Our target is a helix-turn-helix domain protein from an unclassified member of the Caudoviricetes. Its site is a mostly helical surface, where hydrophobic side chains lie beside acidic ones and the start of the chain.

The target sequence, possibly just one domain, is: MQSIQTIVTRLVKNYLNNSGITQKTLAAALGITQPTLSRKLTGIRTWSLDELDQLIQIGVPIGLDVFGAAINEEYAQKESK

We begin with this 77-residue minibinder: SRRRYRLLIRLFREVVPNATPEERRLYFNILKRIYDQLAQDPDEEEIAEVERFFSTVEAALDSGADDWDALLDALAA

Predicted starting complex, target first:
């Protein structure tokens, strides 16, 4: 079962790819440095609830997609025996 | 001061209106996982408020509640 942290990271990566904005631009919008964002994207550092709220306000599709991704992970694990 | 608490309510409100009772319980369990994994160093007031929220929602799920807008509005007040 993948953690919520892994799901959020995947959604942020998808947003960067789809939007075309740079990590530098996203980091600035979050109020963190680009190296800090890079560590979150590689799994070295975790996301906080405050950062989740900021991602939602920026327009990263976190709300419904986190729930959908978590459920899909659970079903995929049960079926992939 | 209640920013994380309001976020939990906002997240659950996004999924609850279009969900079956069975789906609402799944979403509720995911909501608890979101809090457990992303809430860093909550103070005593946050812990108490969030535990009361989770207990109230769980009781509503167990009783078969269907007026979720009213419940979530009351919890957000």
């Amino acid at each position: 079962m993948q953690s919520i942290q892994t799901i959020v990271t995947r959604l942020v990566k998808n947003y960067l790819n789809n939007s075309g904005i740079t990590q530098k631009t996203l980091a600035a919008a979050l109020g963190i440095t680009q190296p800090t964002l890079s560590r979150k994207l590689t799994g070295i550092r975790t996301w906080s609830l405050d950062e989740l709220d900021q991602l939602i306000q920026i327009g990263v599709p976190i709300g419904l997609d986190v729930f959908g991704a978590a459920i899909n992970e659970e079903y995929a694990q049960k079926e992939s025996k | 001061s209640r920013r994380r608490y309001r976020l939990l309510i906002r997240l659950f409100r996004e999924v609850v209106p279009n969900a079956t009772p069975e789906e609402r319980r799944l979403y509720f369990n995911i909501l608890k996982r979101i809090y457990d994994q992303l809430a860093q160093d909550p103070d005593e007031e946050e812990i108490a408020e969030v535990e009361r929220f989770f207990s109230t929602v769980e009781a509503a799920l167990d009783s078969g509640a269907d007026d979720w807008d009213a419940l979530l509005d009351a919890l957000a007040a």

All the structures and binding changes here are computed, not measured. Each mutant is built on, and compared with, the best design so far, our working design. Edited residues always belong to the binder, and the partners they touch belong to the target.

We start with Leu38Phe. At the end of binder helix 2, leucine nestles among target Ile4, Gln5, Trp47, Ser48, Leu49 and Leu52, with a backbone hydrogen bond to Leu49. In the model, the edit seems binding-neutral. Phenylalanine keeps those contacts and reaches Val8, so a ring apparently fits without adding much. We keep leucine.

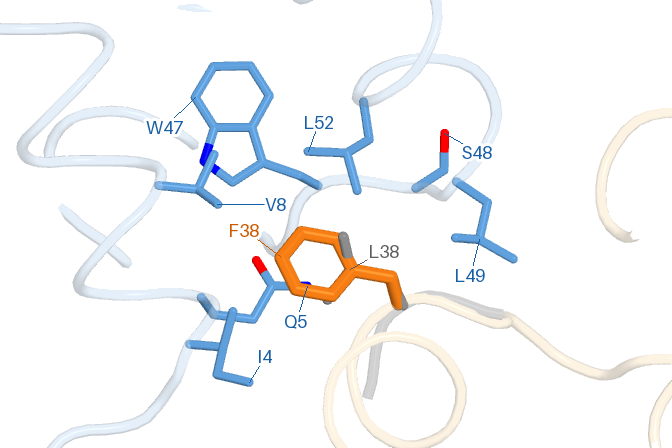
Leu38Phe among target Ile4, Val8, Trp47 and Leu49, with the old side chain gray, the new one orange and target residues blue. These views use one predicted model apiece and draw its polar contacts as dashes; only those that persist from model to model count as bonds in the text.

Next we combine Ile30Met, Leu31Lys and Leu38Ala. Besides that pocket, this involves two helix 2 residues resting on target Phe67, with Ile30 also touching Ala70 and Ile71. For predicted binding, the combination is very harmful. No reliable pose emerges; burying a charge and emptying the pocket are both plausible causes.

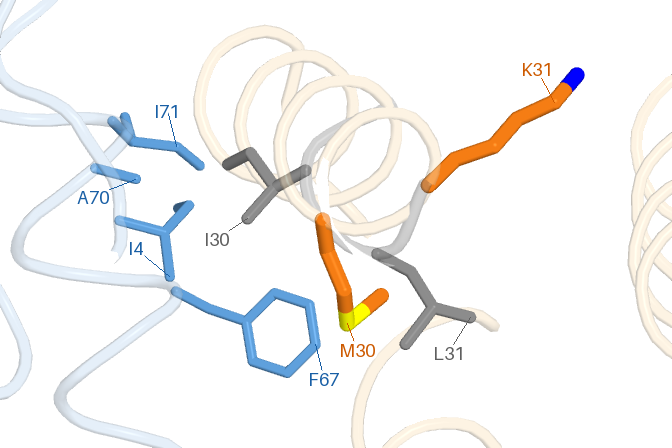
Ile30Met and Leu31Lys, overlaid on the working design's pose, near target Phe67, Ala70 and Ile71.

Leu31Met alone changes one of those neighbors of target Phe67. With the working design as the baseline, it lowers predicted affinity. Methionine still touches the ring, so the contacts don't explain the loss; perhaps branched leucine fits more snugly.

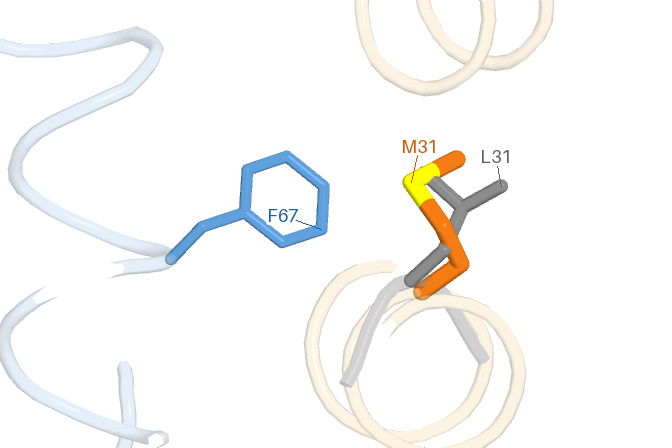
Leu31Met beside target Phe67.

Now take Arg4Tyr, Glu14Asp and Leu38Thr. In helix 1, Arg4 touches target Leu49 and forms a salt bridge with Asp50, while Glu14 grazes Leu64; Leu38 occupies the pocket. The modelled mutant is seemingly a weaker binder. Tyrosine touches both partners without the bridge, aspartate has no lasting contact, and threonine loses Ile4, Gln5 and Trp47. An underfilled pocket may contribute, though the edits aren't separated.

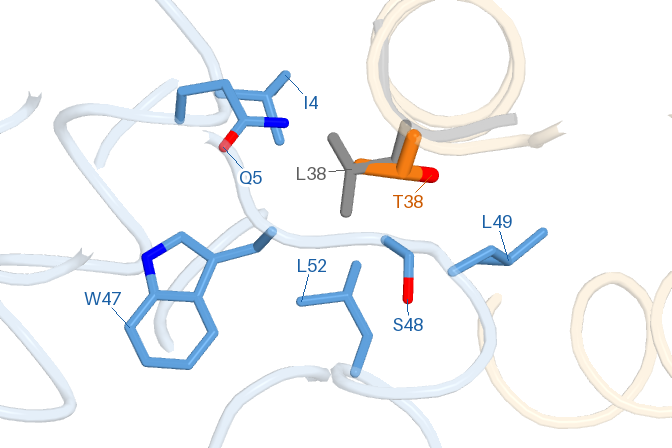
Leu38Thr with target Ile4, Gln5, Trp47 and Leu49.

Another mutant pairs Leu26Gln, where helix 2 brushes target Ile71 and Tyr75, with Leu38His in the pocket. It is predicted to outperform the working design, and we carry both edits forward. Glutamine only skims Glu74 and Tyr75. Histidine keeps leucine's contacts except Ser48, and binder Gln37 gains a hydrogen bond to the backbone of target Gln5. A compact polar ring may suit this partly polar pocket, but either edit could be responsible.

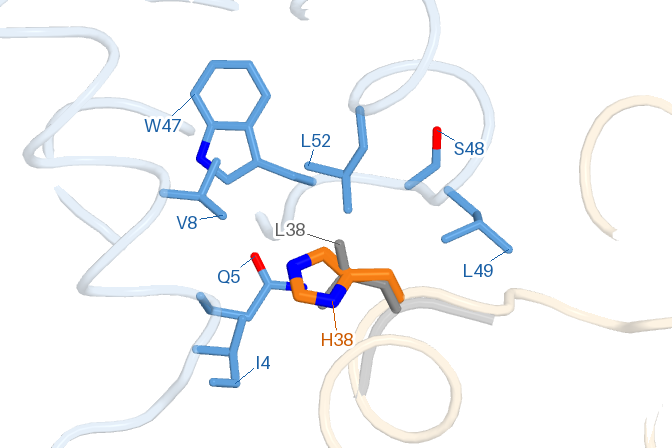
Leu38His among target Ile4, Gln5, Trp47, Leu49 and Leu52.

Leu7Ala shortens a helix 1 side chain lying against target Leu49 and Asp53. It seems to hurt predicted binding badly. The model can no longer place the binder with confidence, suggesting that this leucine is a hydrophobic anchor whose space a methyl group cannot fill.

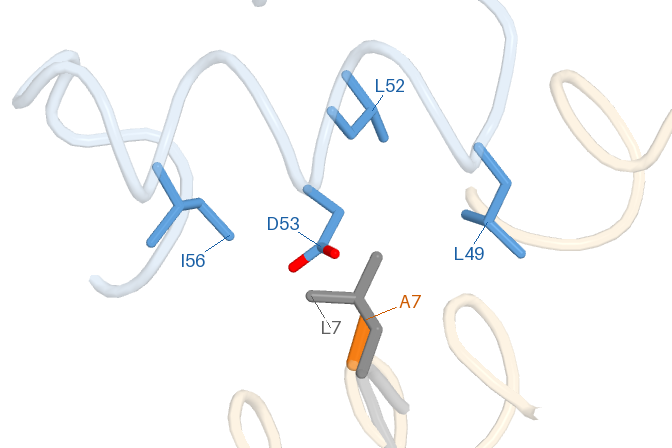
Leu7Ala, overlaid on the working design's pose, near target Leu49, Leu52, Asp53 and Ile56.

Gln37Glu adds a charge where helix 2 hydrogen-bonds to the backbone of target Ile4 and Gln5. For computed binding, the edit is beneficial, and it joins the working design. Glutamate keeps those bonds and adds contact with Ser3. The first turn of a helix exposes backbone NH groups, so a carboxylate probably caps this target helix better than a neutral amide does.

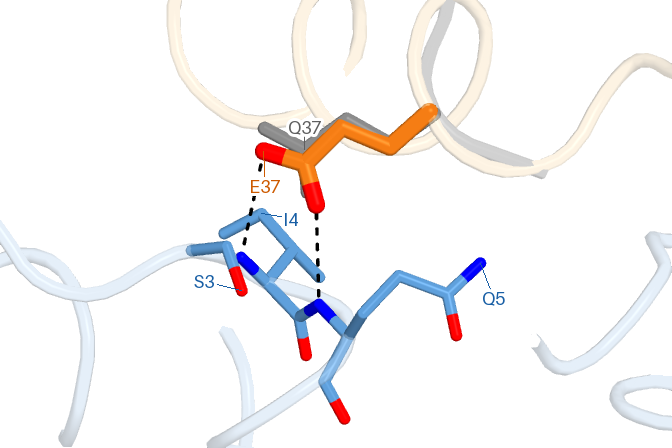
Gln37Glu beside target Ser3, Ile4 and Gln5.

Consider Glu14Trp, Tyr27Leu and Tyr35Met together. Glu14 now touches target Gly63, while on helix 2, Tyr27 covers Phe67 and Ile71, and Tyr35 meets Leu49. Against our baseline, predicted affinity falls sharply. With no dependable pose, we can only suspect the loss of two broad aromatic surfaces, or crowding by tryptophan.

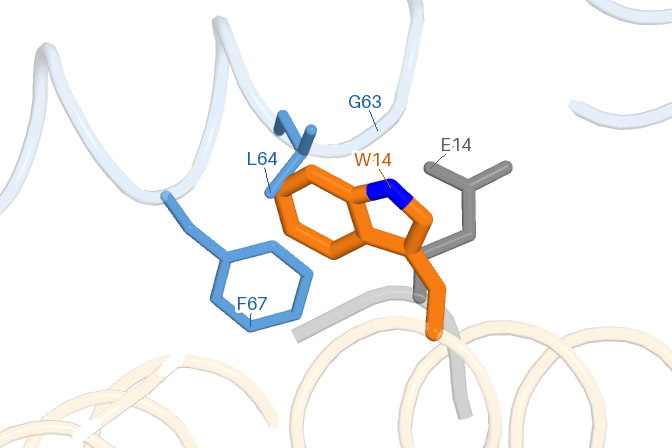
Glu14Trp, overlaid on the working design's pose, near target Gly63, Leu64 and Phe67.

Glu14Gly simply removes the side chain touching target Gly63. Modelled in complex, this mutant is seemingly no different as a binder. Glycine makes no persistent contact, which suggests that the glutamate contributes little. The working design stays.

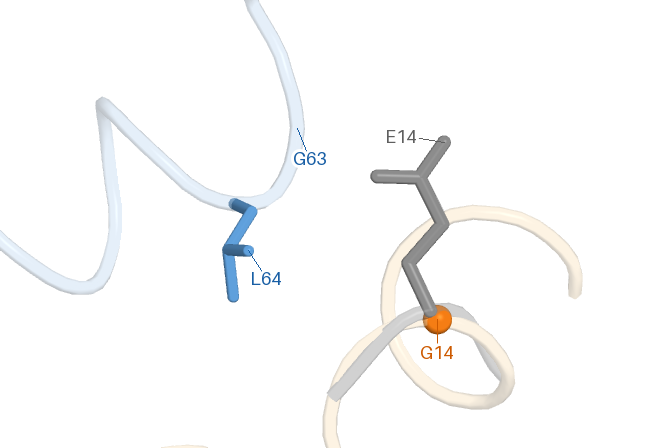
Glu14Gly near target Gly63 and Leu64.

Then come Arg3Lys, Arg4Ala and Gln26Arg. Arg3 grazes target Asp50 and Asp53, Arg4 holds Leu49 and Asp50, and Gln26 has no regular partner. The mutant roughly matches the working design in predicted binding and is set aside. Lysine and alanine make only glancing contacts, but Arg26 reaches Ile71 and binder Arg10 pairs with target Asp53, possibly offsetting the lost Asp50 bridge.

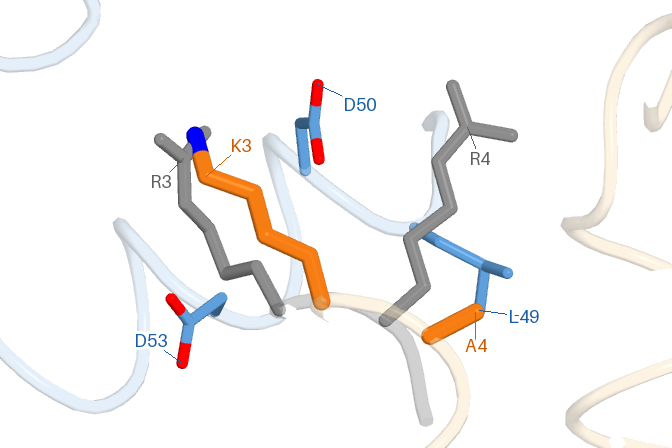
Arg4Ala and Arg3Lys near target Leu49, Asp50 and Asp53.

Ile30Thr and Arg33Ala both alter helix 2. Ile30 sits on the patch around target Phe67; Arg33 lies along Met1 and Ile4, hydrogen-bonds to the Gln2 backbone and bridges to Glu74. The pair seems to hurt modelled binding severely, leaving no trustworthy pose. Threonine brings a hydroxyl to a greasy surface, and alanine removes arginine's reach and charge; either might be enough.

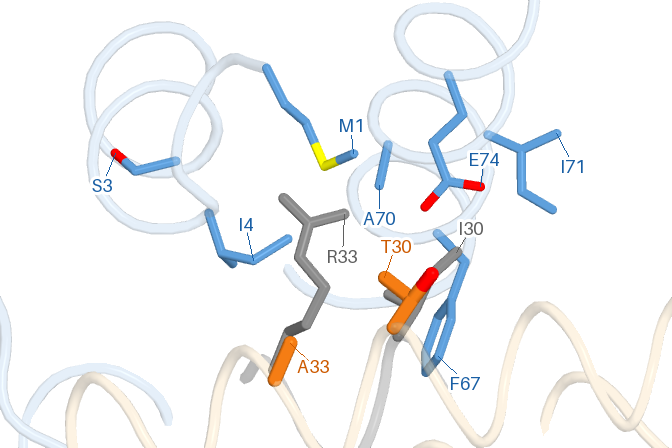
Ile30Thr and Arg33Ala, overlaid on the working design's pose, near target Met1, Ile4, Phe67 and Glu74.

Glu37Val with His38Tyr changes both the helix cap and the pocket residue, whose side chain now also hydrogen-bonds to target Gln5. For predicted binding, this is highly damaging, and the binder's placement becomes uncertain. Valine's side chain cannot accept hydrogen bonds, and tyrosine may be too long, although the earlier tolerance of phenylalanine cautions against blaming the ring.

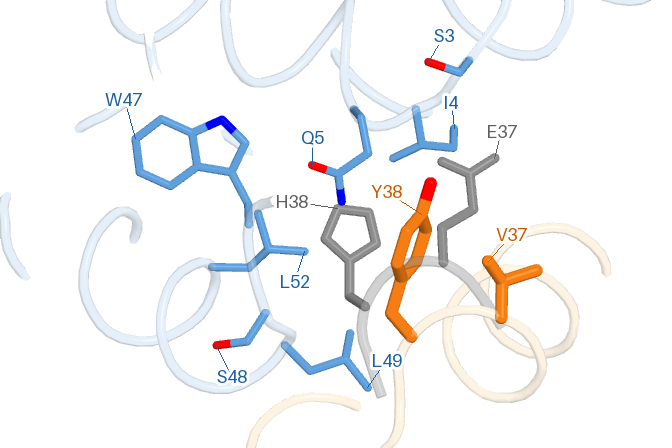
His38Tyr and Glu37Val with target Ser3, Ile4, Gln5, Trp47 and Leu49.

Asn29Arg lengthens a helix 2 residue with no consistent target contact. It keeps computed affinity about at baseline, so we retain asparagine. Arginine does bridge to target Glu74, but binder Arg4 loses its bridge to Asp50. The two may cancel, or such salt bridges may be worth little where water competes.

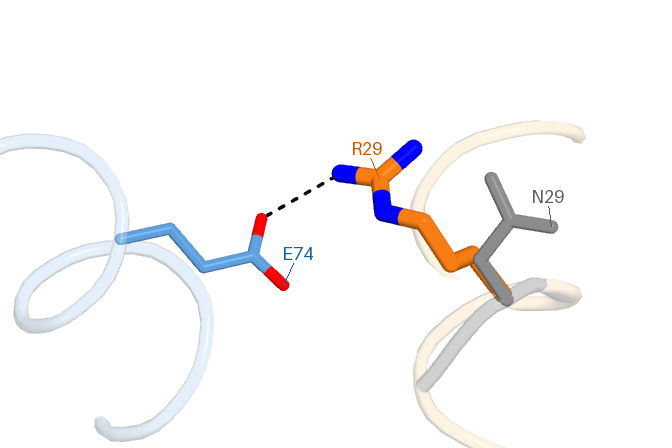
Asn29Arg beside target Glu74.

We turn to Glu14Asn, His38Trp and Ala39Glu, covering the Gly63 contact, the pocket and a loop residue brushing target Leu49. The modelled mutant is seemingly a far weaker binder. Tryptophan hydrogen-bonds to the backbone of target Trp47 but loses the bonds to Gln5 and Leu49, while the other two residues make little or no contact. The bulky ring may keep the binder's backbone from seating.

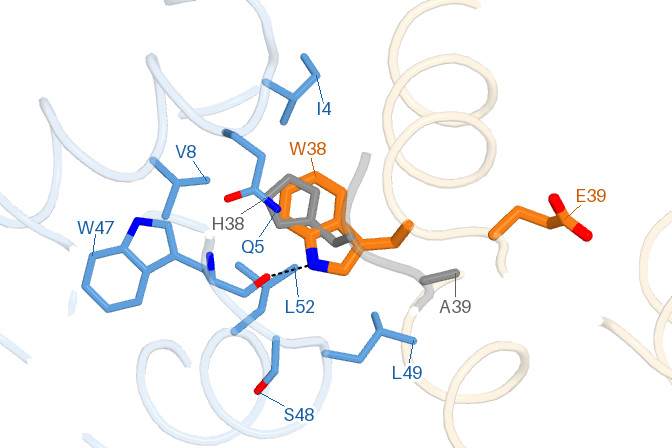
His38Trp and Ala39Glu with target Gln5, Trp47, Ser48 and Leu49.

His38Trp also comes paired with Val15Tyr, where helix 1 rests on target Leu64 and Phe67. This mutant is predicted to underperform the working design by a wide margin. The binder shifts, tyrosine leaves Phe67 and hydrogen-bonds to Asp65, and binder Leu11 loses Phe67 too. Tryptophan again lacks histidine's hydrogen bonds. Excess bulk is a reasonable explanation, though neither edit is tested alone.

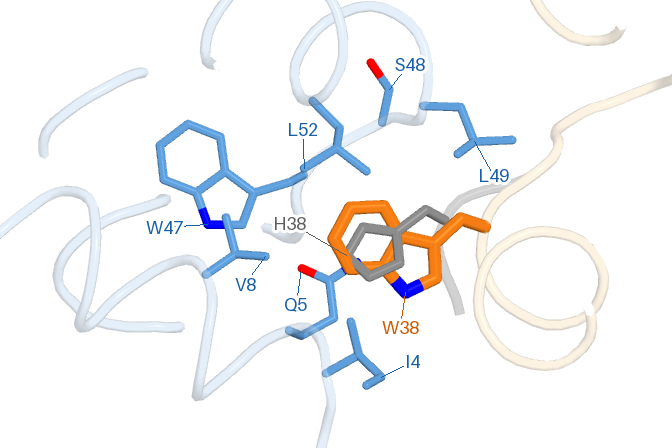
His38Trp among target Ile4, Gln5, Val8, Trp47 and Leu49.

Val57Ile sits in helix 3, without a steady partner on the target. It seems neutral for predicted binding and isn't kept. Isoleucine also stays out of contact, presumably too far away to matter.

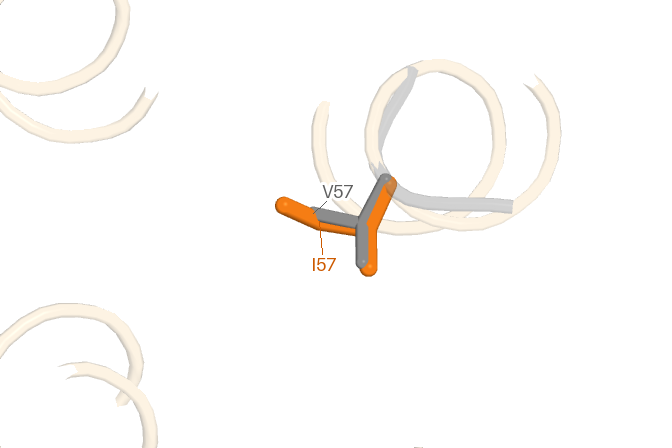
Val57Ile, with no target residue close enough to draw.

Now combine Arg4His, Glu23Gln and Asp41Asn. Arg4 touches target Leu49 and bridges to Asp50; Glu23 in helix 2 and Asp41 in a loop have no stable partners. For predicted binding, the set is beneficial, and we adopt all three. Histidine lies against Leu49 and Asp50 and hydrogen-bonds to the latter, while binder Arg3 takes over the salt bridge. Removing two negative charges might also ease the approach to an acidic site, so no single edit gets the credit.

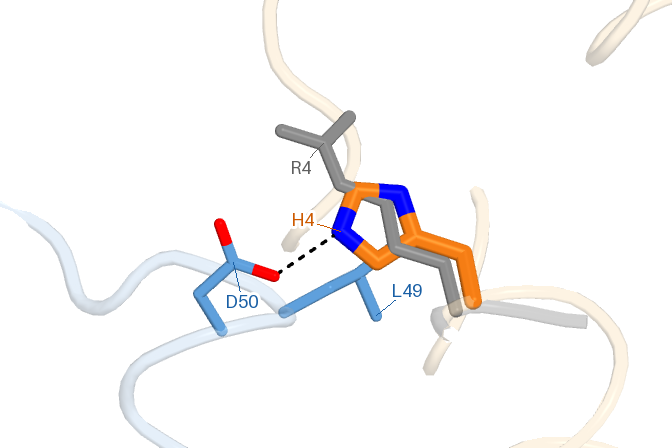
Arg4His beside target Leu49 and Asp50.

That mutant is our overall best, carrying Arg4His, Glu23Gln, Leu26Gln, Gln37Glu, Leu38His and Asp41Asn. It has a confidently modelled interface and is predicted to bind far better than the starting design.

Its sequence is: SRRHYRLLIRLFREVVPNATPEQRRQYFNILKRIYDEHAQNPDEEEIAEVERFFSTVEAALDSGADDWDALLDALAA

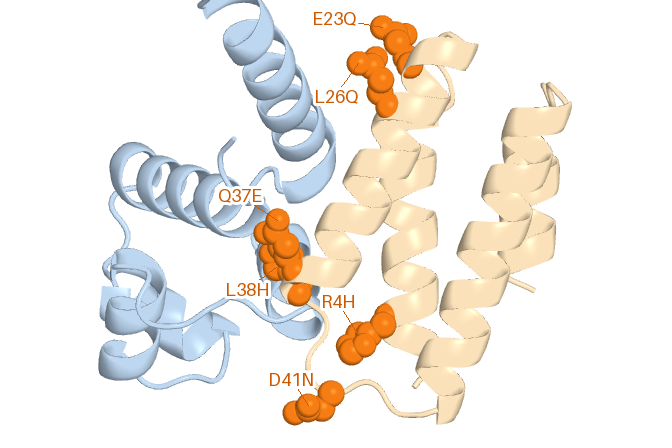
The whole final complex, with the target pale blue, the binder pale orange and side chains that differ from the start as orange spheres.

So what does this target want? The predictions favor a hydrophobic face across two binder helices, with Leu7 and Tyr35 against target Leu49, and binder Leu11, Val15, Tyr27, Ile30, Leu31 and Ile34 around target Phe67. Single edits make the clearest case for the leucines at positions 7 and 31.

Around that face, they favor a carboxylate at binder position 37 to meet the target's backbone, a medium-sized residue such as histidine at 38, and keeping the long, positive Arg33. Hydrogen-bond donors or positive charges at binder positions 3, 4 and 10 suit target Asp50 and Asp53, though a new salt bridge need not bring a gain. They argue against shrinking the hydrophobic anchors and, on the evidence of combined edits, against making them polar or putting something very small or very bulky in the pocket.